Side-chain changes in a minibinder against the lipoprotein VirB7

The target is the putative type IV secretion system lipoprotein VirB7 from Sphingobacteriaceae: MKKLFIAAFAVLALSACNNGKDQEKALQDEVIKIHDKVMGADNRLMDNKMKIDTLLTTISDTIQKAELTRLHAELTTAEEAMENWMQSFDPEQANKSSEEKVAYLTDQKKQIMTVDSLMNAAIDKSTQYLNTIKK

The starting binder is a 69-residue minibinder: SKEKTKQIIYFLRGWVAYFENKIKMLEGQLKDLQEAGNKDEEEMESVKQAIAELKKMLAEVKAELAEYL

Modelled complex:
């Protein structure tokens, strides 16, 4: 590889380093904050799962049972997505350049926002349906 | 860096709290099943295994957290 290209990368990396450090911190703070919001919703998710479990032991209407089973699966999928994201997220990023850290954190923000959407959709849909069949 | 370490500690403490709360909720569910008597033994065993798995995960996160403290 030509020395000119190596020098250009080094100069660009130094210039981005200071601005990239502020961006890295802000992105990671934002990712963690979104994740906190997602974890804070787990109580409502678990409450709905437990309500569905109870209803499935007593309801005989096959249309209602099918909908409750589907909603339970959606709640489980959303919770698993959150837990899988935690197991895969690398909060240290020790072997990444500043530019690579910014790219990684930008992608992780998109992923945790998707998890947040899955969680909220599953909770809202199950809450709405449970309200239609409550006494 | 110090700031990165603070972010990691905060993140891991969040997971500790999450696992502790989830274990507490499942332990409540298990108690309810046990008080019901001759309930589905397979369901009770499934809940017990979920609690055991969460306790293992909690221990792992606590160990990771300790490396930053």
């Amino acid at each position: 590889m030509k020395k000119l290209f190596i020098a250009a990368f080094a100069v660009l990396a130094l210039s981005a380093c200071n601005n990239g450090k502020d961006q890295e911190k802000a992105l990671q703070d934002e990712v963690i904050k979104i994740h906190d919001k997602v974890m804070g919703a787990d109580n409502r998710l678990m409450d709905n799962k437990m309500k569905i479990d109870t209803l499935l032991t007593t309801i005989s209407d096959t249309i209602q049972k099918a909908e409750l089973t589907r909603l339970h699966a959606e709640l489980t999928t959303a919770e698993e997505a959150m837990e899988n994201w935690m197991q895969s997220f690398d909060p240290e990023q020790a072997n990444k350049s500043s530019e690579e850290k910014v790219a990684y954190l930008t992608d992780q923000k998109k992923q945790i926002m998707t998890v947040d959407s899955l969680m909220n959709a599953a909770i809202d849909k199950s809450t709405q349906y449970l309200n239609t069949i409550k006494k | 860096s110090k700031e990165k370490t603070k972010q990691i500690i905060y993140f891991l403490r969040g997971w500790v709290a999450y696992f502790e709360n989830k274990i507490k909720m499942l332990e409540g569910q298990l108690k309810d099943l046990q008080e019901a008597g001759n309930k589905d033994e397979e369901e009770m065993e499934s809940v017990k295994q979920a609690i055991a798995e969460l306790k293992k995960m909690l221990a792992e996160v606590k160990a990771e957290l300790a490396e930053y403290l």

The site is mostly helical. One stretch of the target presents I32, H35, M39, M46 and M50 among a row of aspartates, and another presents E79, M82, E83, W85 and M86 before running into a loop with F89, P91 and E92. The binder lays its first helix along this surface, while its second helix initially makes little contact. All structures and outcomes here are computed predictions, untested by experiment. Each mutant is compared with the parent sequence, meaning the best design up to that point.

I8E, early in the first helix, gives a far poorer predicted binder. The isoleucine rests against P91 and E92 in the target loop. Glutamate loses the proline and brings a negative charge close to E92, and binder K4 gives up its hydrogen bonds to target Q28 and the P91 backbone. Charge repulsion and lost nonpolar contact probably both contribute.

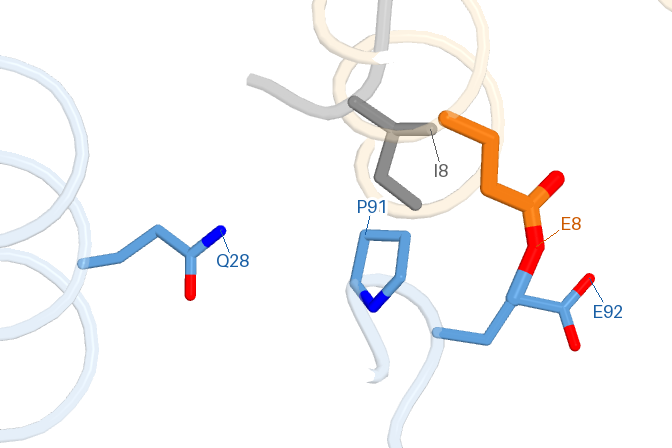
I8E beside target Q28, P91 and E92, with the old side chain in gray, the new one in orange and target residues in blue. Each close-up shows one of several predicted models, with close polar atoms joined by dashes; the text counts only contacts that most of the models share.

With W15Y, the modelled interaction gets weaker. The tryptophan, midway along the first helix, hydrogen bonds to target H35 and also touches M39, M82, E83 and M86. Tyrosine keeps only H35 and M86, moving its hydrogen bond to the M86 backbone. Binder K4 and Q7 lose hydrogen bonds too, so the new ring may alter how the helix sits.

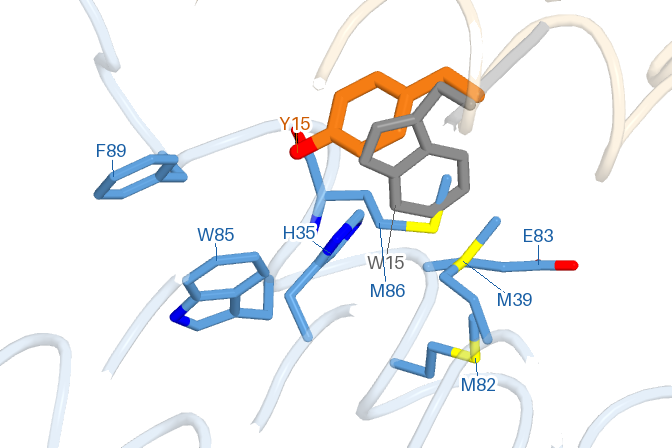
W15Y among target H35, M39, M82, E83 and M86.

Y18E weakens the modelled interaction greatly. One turn further on, the tyrosine lies across target M39, D42, M82 and E83 and hydrogen bonds to E83. Glutamate reaches only M39 and D42, whose charge it shares. A carboxylate seems badly suited to such acidic surroundings.

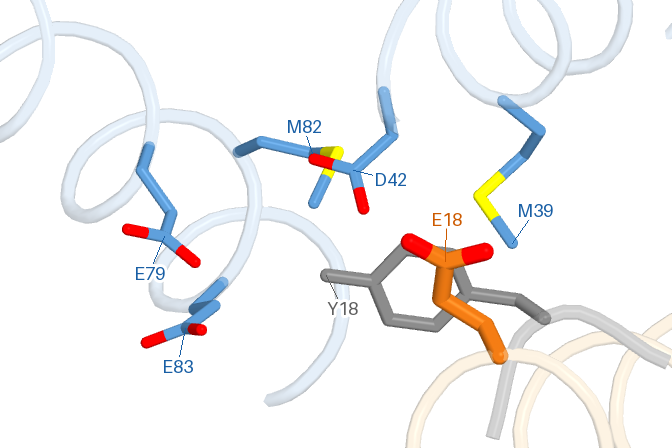
Y18E with target M39, D42, E79, M82 and E83.

The I8Y mutant is a much poorer predicted binder. It cannot be placed reliably on the target, so there are no new contacts to read. A plausible inference is that the ring is too bulky for the space isoleucine occupies beside target P91 and E92.

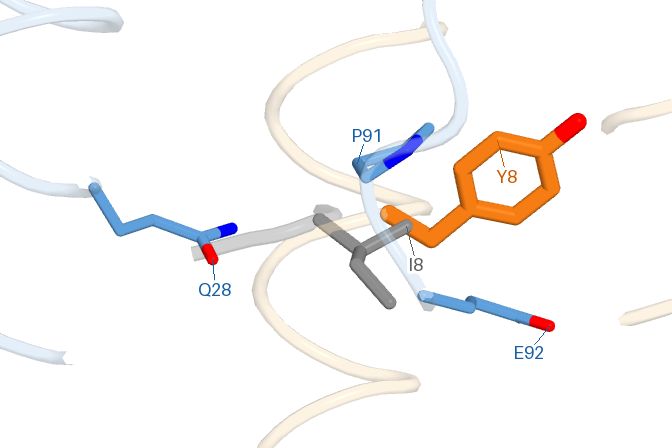
I8Y near target Q28, P91 and E92.

L54H, on the second helix, makes the modelled interaction stronger. Leucine has no consistent partner on the target, whereas histidine leans on target E83 and hydrogen bonds to it. Binder F19 also reaches E83, and Y18 gains a hydrogen bond to target E79. These gains apparently outweigh the hydrogen bonds lost at binder K4, and the mutant becomes the parent sequence.

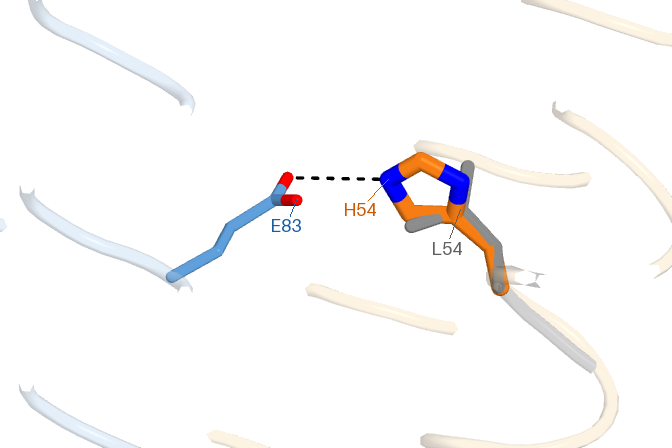
L54H beside target E83, with the old binder laid onto the new pose.

L12D/K22F/M57Q is a far poorer predicted binder. In the parent sequence, L12 grazes target M86, K22 forms a salt bridge with target E79, and M57 lies against target Q87. The mutant has no dependable binding position. An aspartate replacing a leucine could disturb the binder's own packing, but the three changes cannot be separated.

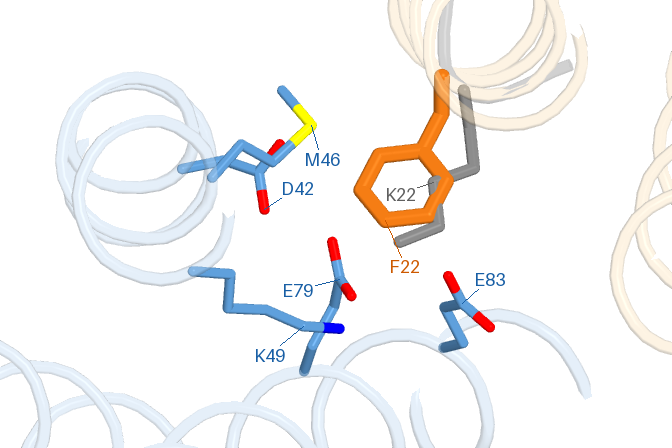
K22F with target D42, M46, K49, E79 and E83, the mutant laid onto the earlier design's pose.

With L12R, the modelled interaction weakens. Leucine only brushes target M86, while arginine extends to target P91. Meanwhile binder Q7 loses its hydrogen bond to target D29, and binder F11 comes away from target W85. The long, charged side chain may be making its contact at its neighbours' expense.

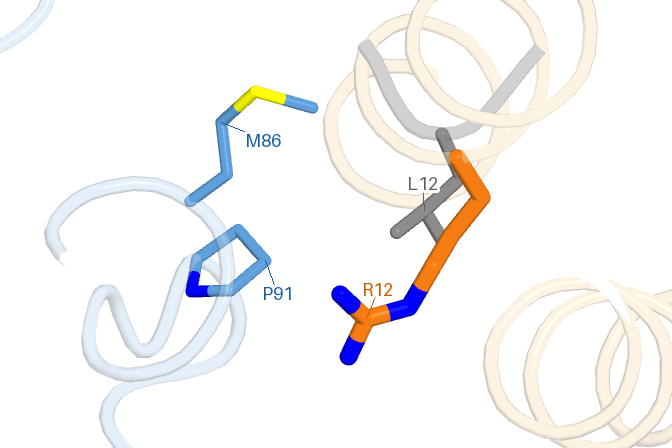
L12R with target M86 and P91.

W15N yields a better predicted binder and is carried forward. Of the tryptophan's broad contacts, including its hydrogen bond to target H35, asparagine retains only the packing against M86, so the local contacts do not explain the gain. Further away, binder K4 now hydrogen bonds to target Q28, Q93 and the P91 backbone. Perhaps a small residue at 15 lets the helix settle in a way that tryptophan and tyrosine do not.

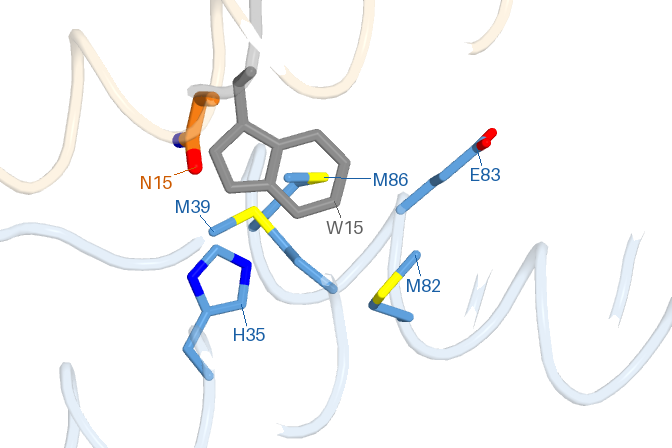
W15N among target H35, M39, M82, E83 and M86.

E53K leaves the modelled interaction about the same. This second-helix glutamate has no lasting target contact, and lysine finds a salt bridge with target E80. Binder N15 and E60 also gain hydrogen bonds, while Q7 loses one. Ion pairs at the rim of an interface compete with water, which may explain the lack of benefit. The parent sequence keeps E53.

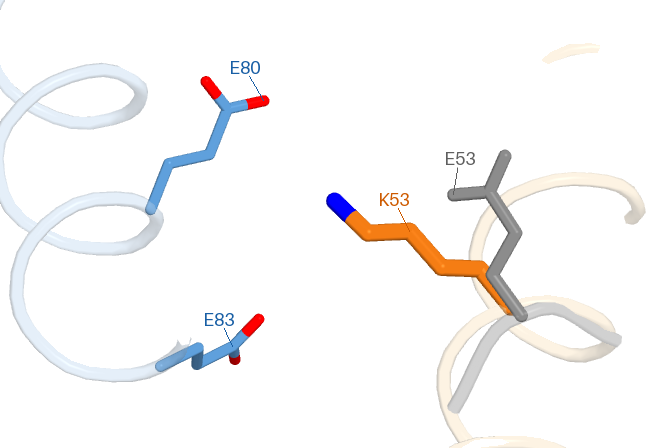
E53K near target E80 and E83.

For N15F/M25H/M57S, the modelled interaction gets much weaker. F15 adds target H35 to the M86 contact, H25 keeps target M46 but trades N43 for M50, and S57 hardly reaches target Q87, where methionine rested. Binder F11 also loses target P91. A penalty for restoring a ring at 15 would fit the earlier mutants, but either methionine replacement could matter as much.

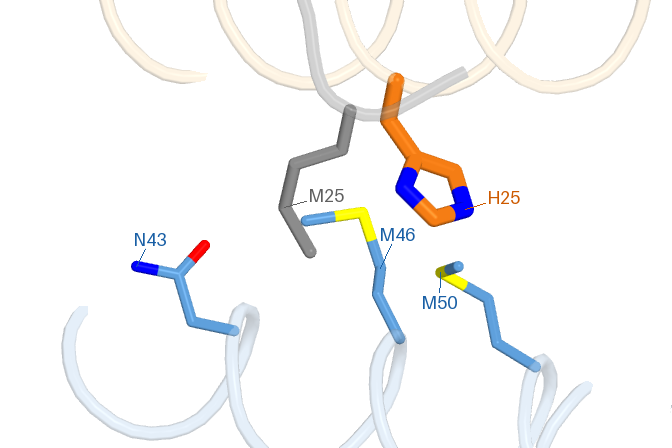
M25H with target N43, M46 and M50.

E60D makes no appreciable difference to predicted binding and is not kept. The glutamate, on the second helix, only skims target Q87, and the shorter aspartate has no regular contact at all. There seems to be little to lose here.

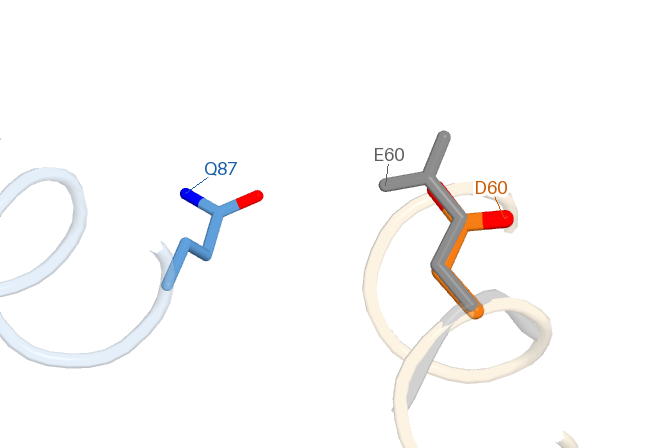
E60D near target Q87.

K22Y/L26Y/E43L strengthens the modelled interaction. Y22 gives up the lysine's salt bridges to target D42 and E79 and instead lies against D42, L45, M46 and E79. Where L26 scarcely met target M46, Y26 sits on it and hydrogen bonds to target K49 and E79. On the second helix, L43 packs against target D53, replacing a glutamate that put like charges together. Wider packing, new hydrogen bonds and relief of repulsion could each help, and all three changes enter the parent sequence together.

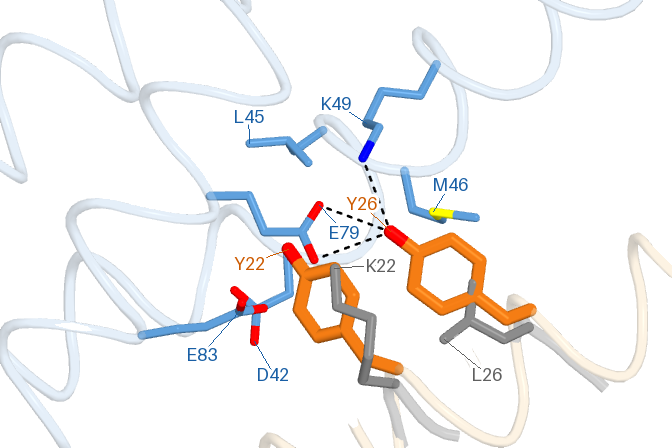
K22Y and L26Y with target D42, L45, M46, K49 and E79.

M57Y is neither a better nor a poorer predicted binder. Methionine touches target E83 and Q87, while tyrosine keeps only Q87, and binder E60 loses its hydrogen bond to that glutamine. This edge of the site appears to accept either large side chain, and M57 stays.

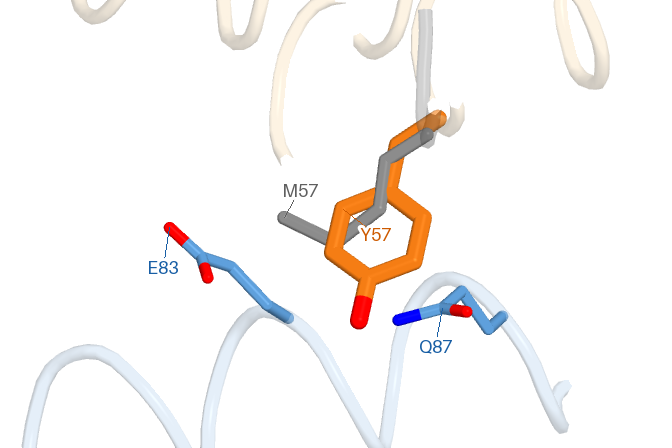
M57Y beside target E83 and Q87.

With F11Y/Y22K/M25R, the modelled interaction is essentially unchanged. Y11 preserves the phenylalanine's contacts with target I32, H35, W85, F89 and P91 and adds a hydrogen bond to the M86 backbone. K22 loses target L45 but forms salt bridges with D42, E79 and E83. R25 stays on target M46, hydrogen bonds to N43 and pairs with D47. The new polar contacts may only repay the cost of shedding water, or the changes may offset one another. None is carried forward.

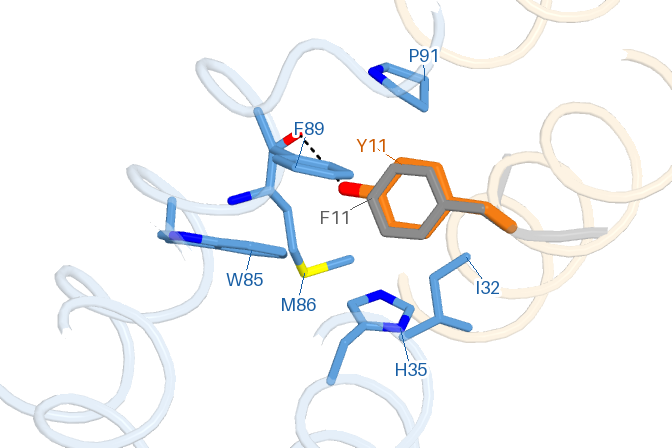
F11Y among target I32, H35, W85, M86, F89 and P91.

L43F predicts about the same binding as the parent sequence, which keeps its leucine. Both side chains lie against target D53, and the larger ring finds no additional partner. If this position contributes, being uncharged may matter more than size.

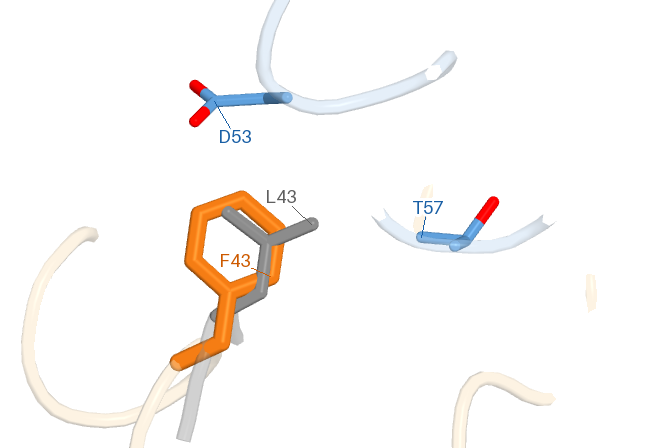
L43F near target D53 and T57.

G37A has no clear effect on the modelled interaction and is not retained. The position lies in the loop between the binder's helices, where neither glycine nor alanine makes sustained contact with the target.

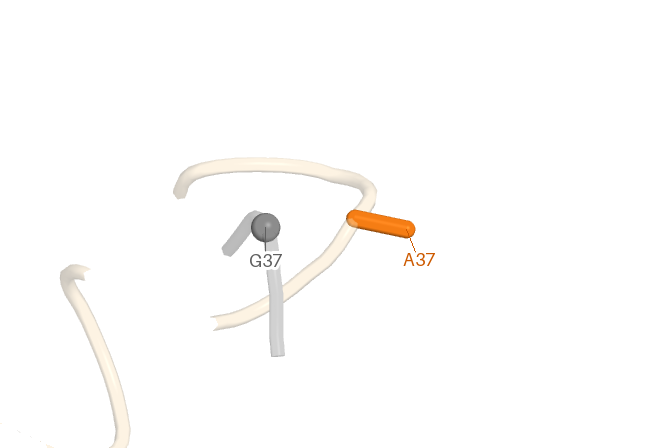
G37A, with no target residue close enough to be drawn.

The Y18H mutant is a comparable predicted binder, so Y18 remains. Histidine loses target M39 but keeps D42, M82, E83 and M86, hydrogen bonding to D42 as well as E83. Set beside Y18E, this suggests that the position suits a ring able to donate a hydrogen bond to the surrounding carboxylates.

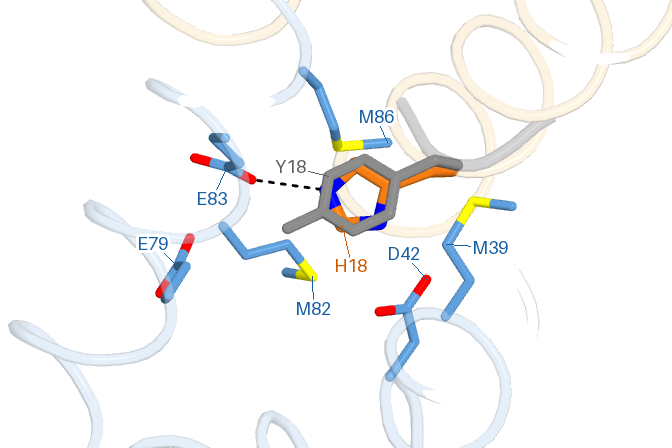
Y18H with target M39, D42, M82, E83 and M86.

With I8V, the modelled interaction holds steady, and the parent sequence keeps I8. Valine meets target P91 and E92 just as isoleucine does. Given the large predicted losses with glutamate and tyrosine, a compact aliphatic side chain seems to be what fits against this loop.

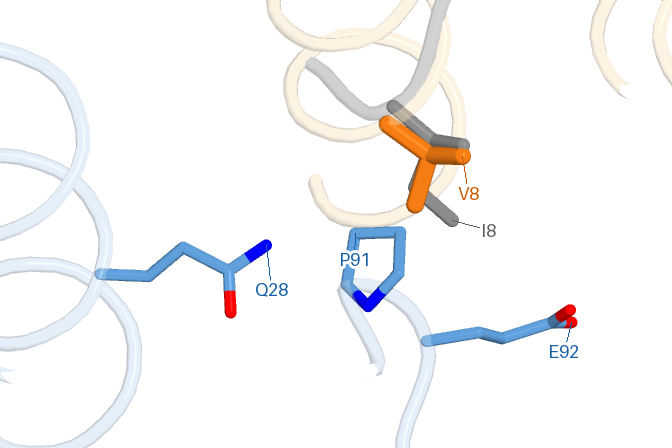
I8V beside target Q28, P91 and E92.

The best design overall carries W15N/K22Y/L26Y/E43L/L54H. It is a far better predicted binder than the start, and its interface is modelled with confidence. Its sequence is: SKEKTKQIIYFLRGNVAYFENYIKMYEGQLKDLQEAGNKDEELMESVKQAIAEHKKMLAEVKAELAEYL

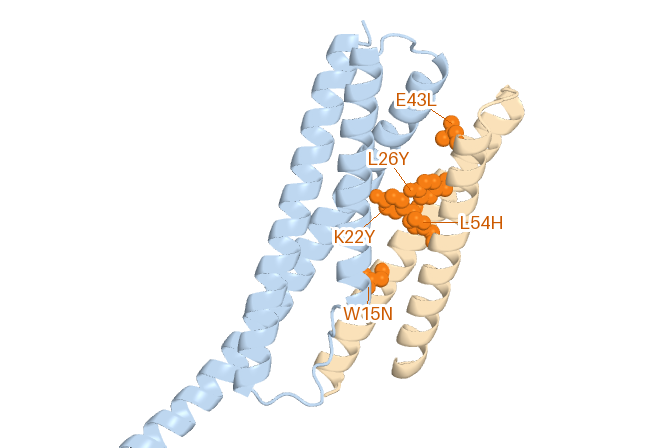
The whole final complex, with the target in pale blue, the binder in pale orange and the side chains that differ from the start as orange spheres.

The predictions favor a binder whose first helix covers the target's nonpolar strip and offers hydrogen bond donors to the acids around it. At the end facing the target loop, that means isoleucine or valine at binder position 8 against target P91, and an aromatic ring at 11 among target I32, W85 and F89. In the middle, asparagine is preferred to tryptophan at 15, beside target H35 and M86, and tyrosine or histidine serves at 18. Binder K4, Q7, Y10 and N21 add hydrogen bonds along this helix, though no mutant tests them directly.

Further along, the predictions favor tyrosines at 22 and 26 over target M46 together with an uncharged residue at 43 facing target D53, a benefit established only for the group. The second helix also contributes a histidine donor at 54 for target E83, and accepts methionine or tyrosine at 57 against target Q87. The things to avoid are carboxylates at 8 and 18, where the target is already acidic, tyrosine at 8 or 15, and arginine at 12. Extra salt bridges bring no clear predicted gain in these mutants, so side chains that fit the available space appear to matter more than added charge pairs.